# Fitting a nanobody to the ribonuclease VapC

The surface this nanobody covers on VapC, a bacterial ribonuclease, is made of helices, their neighbouring loops and a little strand. It offers hydrophobic side chains, polar amides and exposed backbone. Every structure and binding effect described here is inferred by computation, and none has been observed in an experiment.

The target sequence: MKYMLDTNILIYLLKHRPPSVAQRINALPIEDQLCMSFITYAELLKGAERSTRKNAVQQQLNQLTQQVPVLYPIDARICQHYAEQFTRLKLAGTPIGANDLWIACHALAENATLVTHNIREFERVQELSVITWVE

The starting nanobody: QVKLEESGGGLVQAGGSLRLSCAASGSSIIRYTIGWFRQAPGKEREFVADIFVRLNIAYYADSVKGRFTIYRDNYKNTVYLQMNSLKPEDTAVYYCNARRSLLGEDYWGQGTQVTVSS

Modelled complex:
Amino acid sequence: MKYMLDTNILIYLLKHRPPSVAQRINALPIEDQLCMSFITYAELLKGAERSTRKNAVQQQLNQLTQQVPVLYPIDARICQHYAEQFTRLKLAGTPIGANDLWIACHALAENATLVTHNIREFERVQELSVITWVE
Amino acid sequence: QVKLEESGGGLVQAGGSLRLSCAASGSSIIRYTIGWFRQAPGKEREFVADIFVRLNIAYYADSVKGRFTIYRDNYKNTVYLQMNSLKPEDTAVYYCNARRSLLGEDYWGQGTQVTVSS
């Protein structure tokens, strides 16, 4: 299984709160893959820019990305998913936030399950496998 | 199923350093969050540090931040606690702990004594 971790899940891991996220990952088969979207990485870096402990946060992010690879698009599949999903959600009157839609479309392009605390937002994306490890 | 064996404790003068080792057998450390707790005489066991081994993420109690460093060696199936700038209040028995899931399966080592003299 390939799991794409969203920004909030990664923040929970870095802060060790709640510890249940780490414990869920410990229960996964070792062959299961963890990754993050480049959009998620940009959001984490944005958070580091605002931190009073910027250098310490950047050091944590450098360690994290050694173990949870940042994925960058290599073709147009993310864009194709974005165009389809944006149009469908707009016509349905149920839009989602811009960064969240890009992350969801990146998970679709990677055939990954998105791990998020915000199930209600992401469940509106058609064909997306979405779960939470929080609670 | 995982067995933990601590080593590296001893007597050291204040300001000195020790490195504790927690060698695991029976299972790979990558499956666990592995950490250290300590207990001084007449006190409750307290958290010192742990590491989420798979993602190499470390967390520290406030009392040891900046002085202690926890790290893994996956090849040796071992977690280390580097303890620098030791203080008499760091004197305790140090226990290695491994946790896998919310189902409450904790594994404990036998403990290693650390004594810091003035």

Numbering runs sequentially along each chain and follows no antibody convention. In the binder's first recognition loop, CDR1, Ile30 and Arg31 lie against the target's own Ile30, while Thr33 hydrogen-bonds to target Asn26. CDR2 contributes Phe52, Arg54, Leu55, Ile57 and Tyr59, and CDR3 adds Arg100 and Leu102. Each candidate is built from, and compared with, the best design so far, the incumbent.

## Aspartate 50 to isoleucine and leucine 102 to tyrosine

Binder Asp50 grazes target His16, and Leu102 rests on target Ser20 and Gln23. What happens when the first becomes hydrophobic and the second aromatic?

The modelled interface deteriorates, and the starting design stays. The candidate has no reliable placement on the target, so its contacts cannot be read, and neither change can be blamed alone.

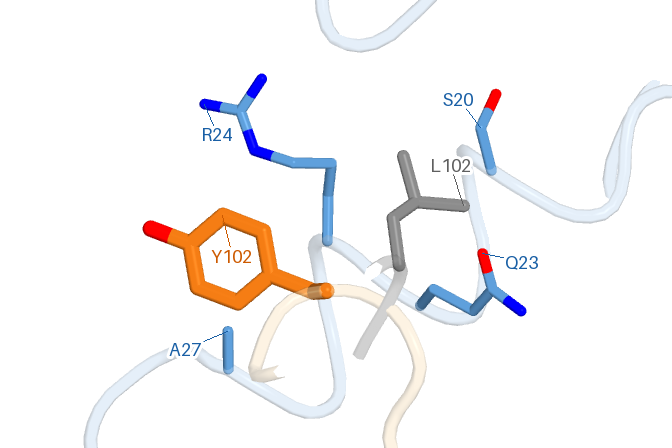
Leucine 102 to tyrosine, overlaid on the earlier pose near target Ser20, Gln23, Arg24 and Ala27, with the old side chain gray, the new one orange and target residues blue. Dashes in these pictures mark polar contacts in a single prediction; a bond that most other predictions lack is treated as absent in the text.

## Asparagine 56 to histidine

In CDR2, Asn56 only brushes target Gln63 and Gln67. Can a histidine ring make more of these polar neighbours?

With histidine, the modelled interface deteriorates. The nanobody's position becomes uncertain, leaving no contacts to explain why.

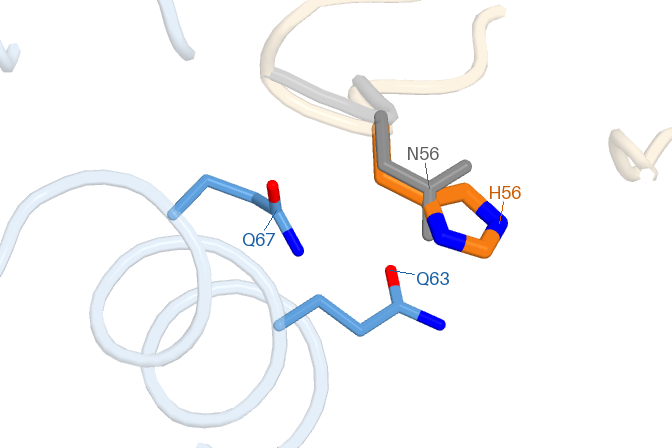
Asparagine 56 to histidine, beside target Gln63 and Gln67.

## Arginine 100 to tyrosine

The binder's Arg100 lies against target Asn26. Would a flat tyrosine ring suit that amide?

This change makes the modelled interface deteriorate, and no dependable arrangement of the complex emerges. Arginine's charge or flexibility may matter here.

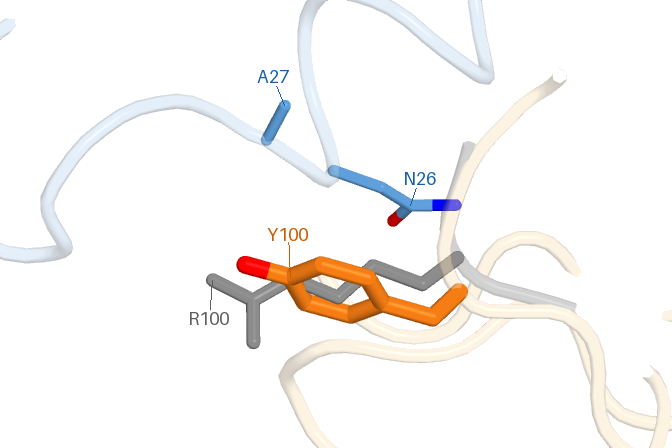
Arginine 100 to tyrosine, beside target Asn26 and Ala27.

## Threonine 33 to serine and serine 101 to asparagine

Binder Thr33 hydrogen-bonds to target Asn26, while Ser101 in CDR3 just reaches target Gln23. What comes of trimming one and enlarging the other?

Together they cause the modelled interface to deteriorate, and the docking is unresolved. Serine keeps a hydroxyl but lacks the methyl group that may orient it, although the asparagine could equally be responsible.

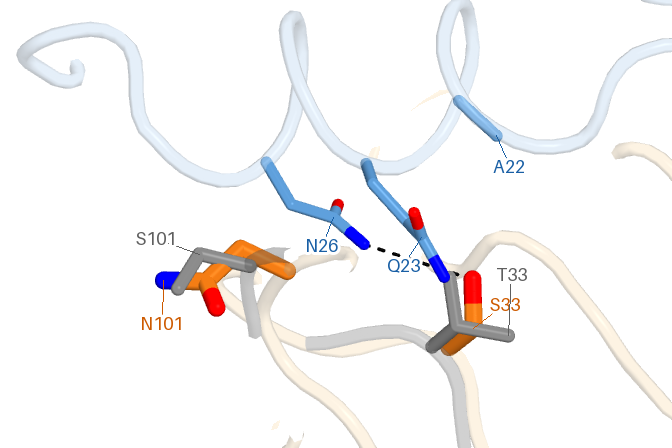
Threonine 33 to serine and serine 101 to asparagine, with target Ala22, Gln23 and Asn26.

## Serine 101 to proline

Binder Ser101 has only that glancing contact with target Gln23. How does the loop take a rigid proline in its place?

The modelled interface improves greatly, and this candidate becomes the incumbent. Pro101 settles against target Gln23, binder Leu102 gains target Arg24 and Ala27, and binder Leu103 also meets Ala27. Proline restricts backbone rotation, so it plausibly holds CDR3 in a shape that lays its neighbours along the target helix.

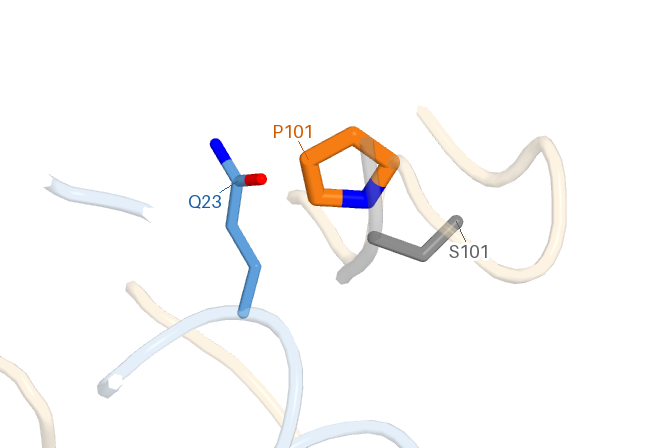
Serine 101 to proline, beside target Gln23.

## Arginine 54 to glycine

Arg54 in CDR2 hydrogen-bonds to the backbone of target Ile30 and Asp32. What if its side chain is removed?

The modelled interface deteriorates. Gly54 merely skims target Gln67, and binder Ile30 parts from target Ile30. Binder Arg31 picks up target Asn26 and the backbone of Leu28 and Pro29, but this apparently cannot replace Arg54's hold on the loop.

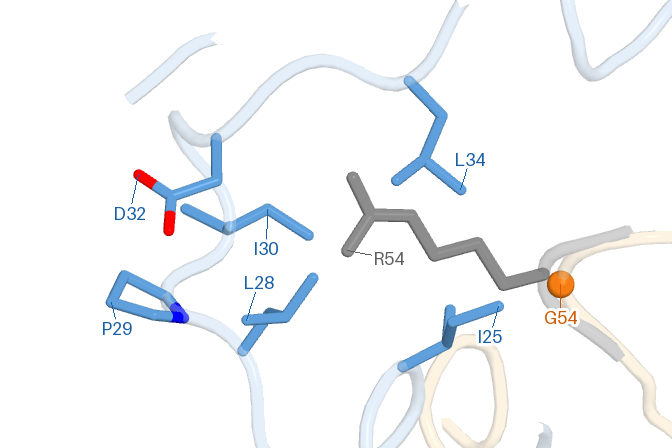
Arginine 54 to glycine, with target residues including Ile30, Asp32 and Leu34.

## Phenylalanine 52 to tyrosine

Binder Phe52 sits among target Leu13, Ala22, Ile25 and Asn26. What does an added hydroxyl do here?

It makes the modelled interface deteriorate sharply. Tyr52 hydrogen-bonds to target His16 and keeps Ala22, but leaves Leu13, Ile25 and Asn26. Nearby, binder Leu55 trades target Val68 for Leu13 and Ile25, and binder Ile57 loses target Leu14. The longer, polar-tipped side chain seems to disturb more hydrophobic packing than its hydrogen bond repays.

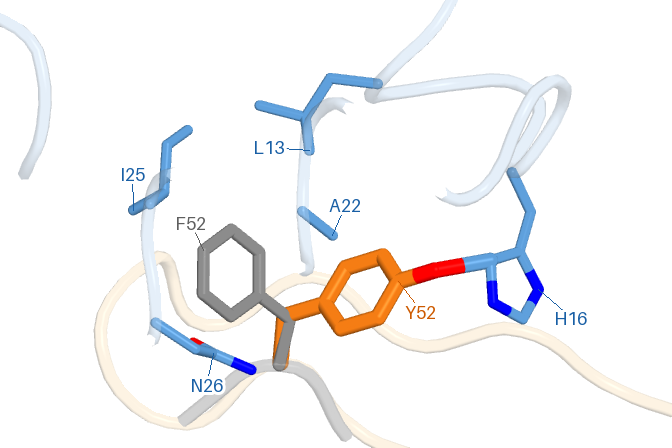
Phenylalanine 52 to tyrosine, among target Leu13, His16, Ala22, Ile25 and Asn26.

## Threonine 33 to proline

Thr33 supplies CDR1's hydrogen bond to target Asn26. How does proline fare in this loop?

Here the modelled interface deteriorates severely, and the nanobody cannot be placed with any assurance. Proline has neither a hydroxyl nor a backbone NH, so it may cost both the hydrogen bond and the local shape.

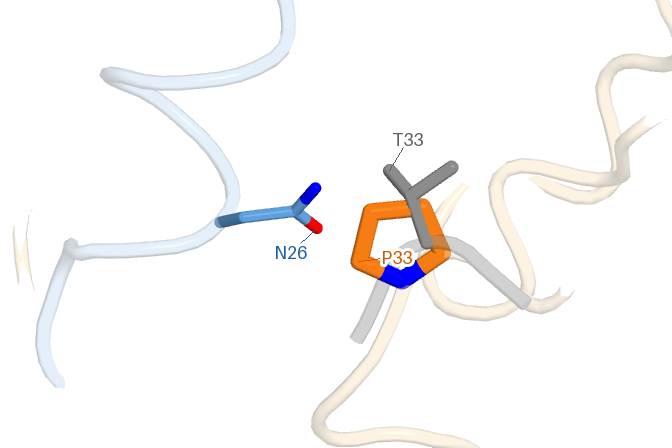
Threonine 33 to proline, beside target Asn26.

## Aspartate 50 to leucine

Asp50, at the base of CDR2, scarcely meets target His16. Is an uncharged leucine a better neighbour?

The result is a large deterioration of the modelled interface. Leu50 does lie against His16, so the contacts do not explain it. Since the earlier isoleucine candidate also lost ground, aspartate may serve a polar role within the nanobody.

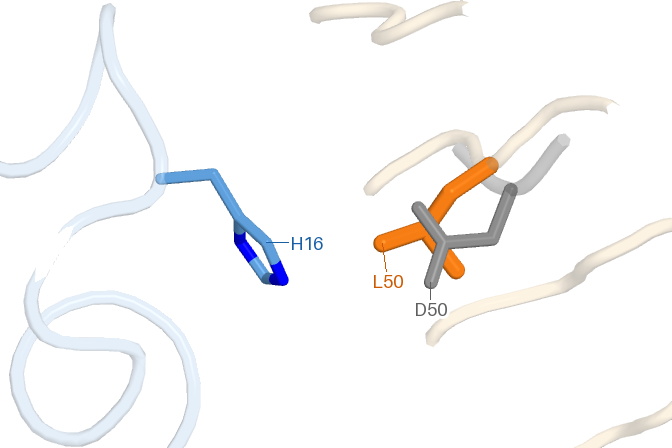
Aspartate 50 to leucine, beside target His16.

## Isoleucine 30 to arginine and phenylalanine 52 to leucine

Binder Ile30 leans on target Ile30, and binder Phe52 covers target Leu13, Ala22, Ile25 and Asn26. What follows from a charge at the first position and a smaller hydrophobe at the second?

The modelled interface improves, and both changes join Pro101 in the incumbent. Arg30 only grazes target Ile30, while Leu52 keeps Ala22, Ile25 and Asn26. Binder Arg54 gains a hydrogen bond to the backbone of target Pro29, and binder Leu55 reaches target Ile25. Leucine may let CDR2 settle while staying nonpolar, but the credit belongs to the pair.

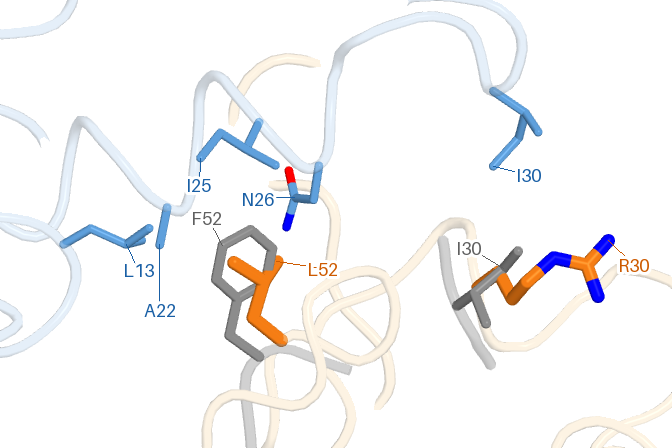
Isoleucine 30 to arginine and phenylalanine 52 to leucine, with target Leu13, Ala22, Ile25, Asn26 and Ile30.

## Isoleucine 34 to valine

Ile34 in CDR1 has no lasting contact with the target. Does shortening it by a carbon matter?

It does: the modelled interface improves, and Val34 is carried forward. Valine makes no steady contact either, but binder Arg30 now rests on target Ile30, and Arg31 bonds to the backbone of target Leu28. Binder Leu52 gains target Leu13, while it and Leu55 release target Ile25. The effect is probably indirect, through internal packing that repositions the loops.

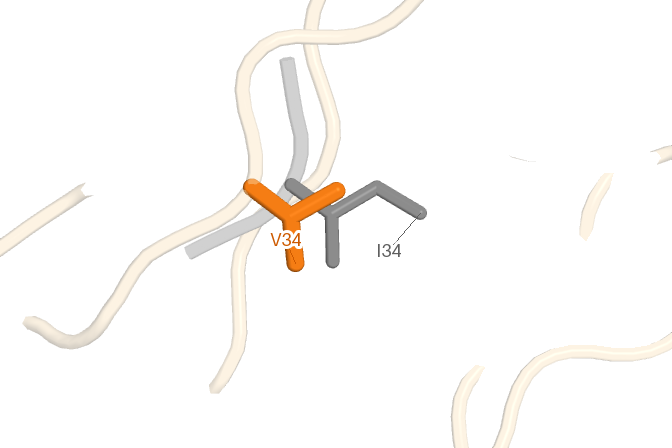
Isoleucine 34 to valine, with no target residue near enough to draw.

## Arginine 54 to tyrosine

Binder Arg54 now bonds to the backbone of target Pro29, Ile30 and Asp32 and lies along Ile30 and Leu34. Can tyrosine do that work?

With the ring in place, the modelled interface deteriorates. Tyr54 meets target Ile25 and Leu34 but makes none of those hydrogen bonds, though binder Arg31 takes over some. As with glycine, the likely loss is arginine's guanidinium group, a good donor to backbone carbonyls.

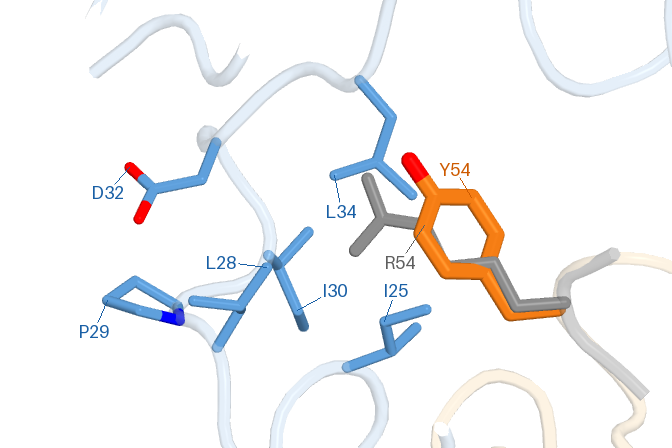
Arginine 54 to tyrosine, with target residues including Ile25, Pro29, Ile30, Asp32 and Leu34.

## Leucine 102 to valine

Leu102 in CDR3 spans target Gln23, Arg24 and Ala27. How does a more compact hydrophobe fit this helix?

The modelled interface deteriorates. Val102 retains Gln23 and Ala27 but misses Arg24, which suggests that leucine's extra reach is useful.

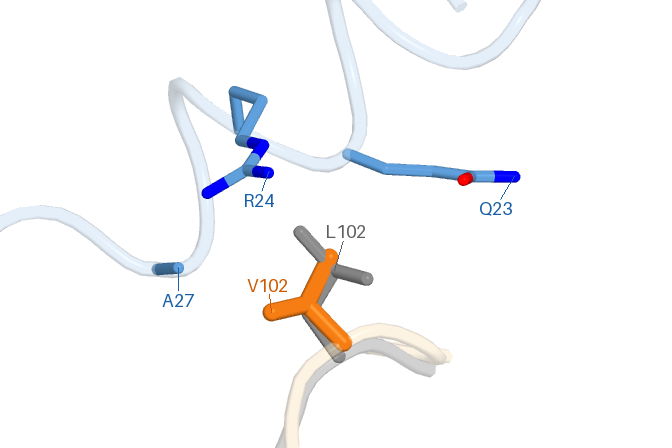
Leucine 102 to valine, against target Gln23, Arg24 and Ala27.

## Leucine 55 to threonine

Binder Leu55 nestles against target Leu34, Gln67 and Val68. What does a smaller, more polar threonine bring?

It brings a steep deterioration of the modelled interface. Thr55 leaves those partners for target Ile25, and binder Arg54 loses target Leu34. Neighbouring CDR2 residues find new contacts with target Ile25 and Leu64, but these seem a poor substitute for leucine's cover of a largely hydrophobic patch.

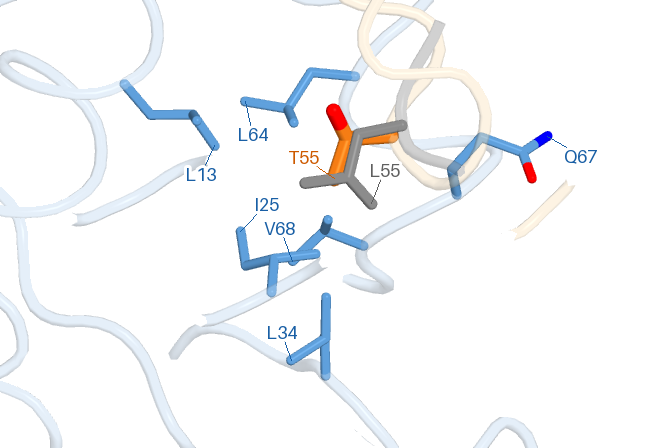
Leucine 55 to threonine, with target residues including Ile25, Leu34, Gln67 and Val68.

## Arginine 99 to histidine and leucine 102 to alanine

In CDR3, Arg99 lightly brushes target Asn26, while Leu102 covers target Gln23, Arg24 and Ala27. What if both are shortened?

For this pair, the modelled interface deteriorates. His99 remains marginal at Asn26, and Ala102 hardly reaches Gln23 and Ala27. Lost packing at position 102 would agree with the valine result, though histidine may contribute.

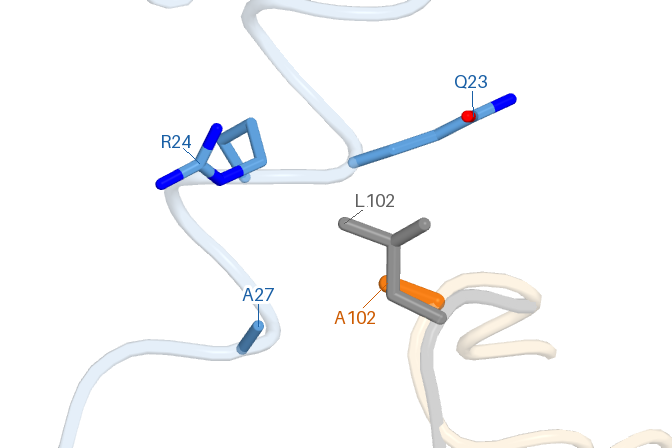
Leucine 102 to alanine, beside target Gln23, Arg24 and Ala27.

## Arginine 30 to lysine

Binder Arg30 rests on target Ile30. Does it matter which positive side chain sits here?

The modelled interface is essentially unchanged, and the incumbent keeps arginine. Lys30 touches the same isoleucine, probably because either residue offers a long aliphatic stem.

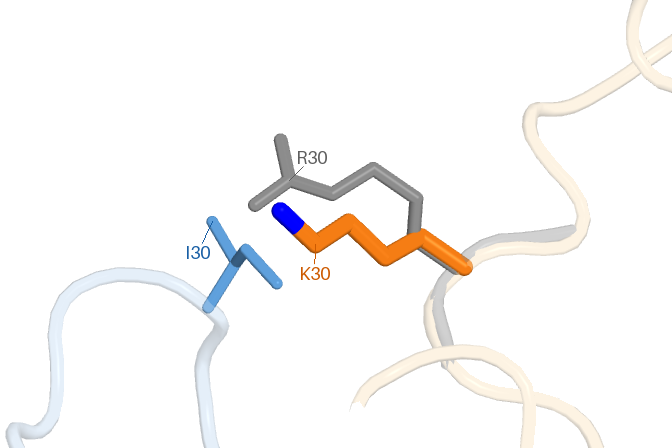
Arginine 30 to lysine, beside target Ile30.

## Arginine 100 to phenylalanine

Binder Arg100 still lies against target Asn26, now with proline as its neighbour. Would a wholly nonpolar ring suit this setting?

The modelled interface deteriorates markedly. Phe100 touches target Asn26 and Ala27, but binder Arg31 and Arg54 stop packing against target Ile30, and binder Leu52 loses target Leu13. Despite new backbone hydrogen bonds from Arg54, the ring appears to shift the nanobody unfavorably, in keeping with the earlier tyrosine result.

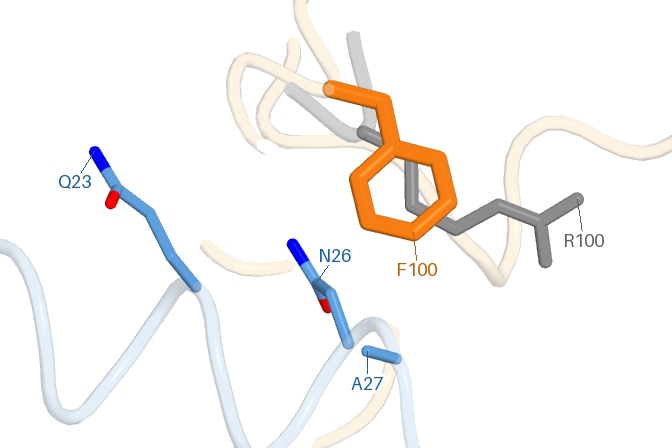
Arginine 100 to phenylalanine, with target Gln23, Asn26 and Ala27.

## The resulting design and what VapC asks of a binder

The best design overall carries isoleucine 30 to arginine, isoleucine 34 to valine, phenylalanine 52 to leucine and serine 101 to proline. Its modelled interface is greatly improved over the start and is predicted with confidence.

Its sequence: QVKLEESGGGLVQAGGSLRLSCAASGSSIRRYTVGWFRQAPGKEREFVADILVRLNIAYYADSVKGRFTIYRDNYKNTVYLQMNSLKPEDTAVYYCNARRPLLGEDYWGQGTQVTVSS

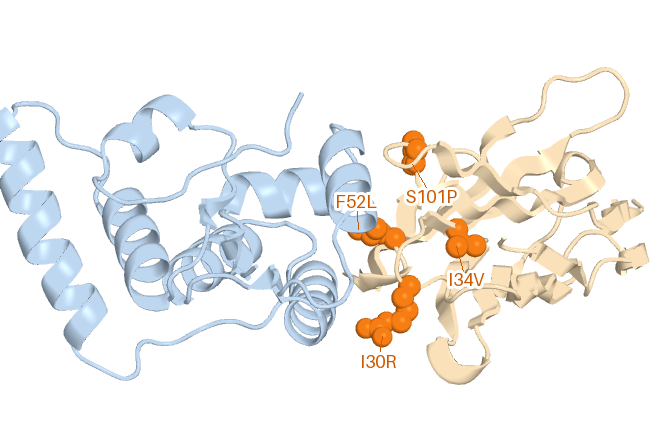
The whole final complex, with the target pale blue, the binder pale orange and side chains that differ from the start as orange spheres.

Along the target helix bearing Gln23 to Ala27, the predictions favor proline at binder position 101, a full-length leucine at 102 and arginine at 100, with Leu103 adding cover and Thr33 bonding to target Asn26. At the adjoining target loop, they favor arginine at binder position 54 to engage the backbone, accompanied by Arg31. Position 30 accepts arginine or lysine, and valine at 34 appears to help from behind the interface.

Over the target's hydrophobic residues, the favored design uses aliphatic side chains: Leu52 on target Leu13 and Ala22, Leu55 on target Leu34 and Val68, and Ile57 on target Leu13 and Leu14. Beside them, binder Tyr59 meets target His16 and bonds to the backbone of Leu13.

The predictions disfavor aromatic rings at binder position 100, tyrosine at 52, glycine or tyrosine at 54, shorter residues at 55 and 102, proline at 33, histidine at 56 and leucine in place of Asp50. A new contact at the changed residue is not enough by itself, since the favored changes also bring neighbouring residues onto the target.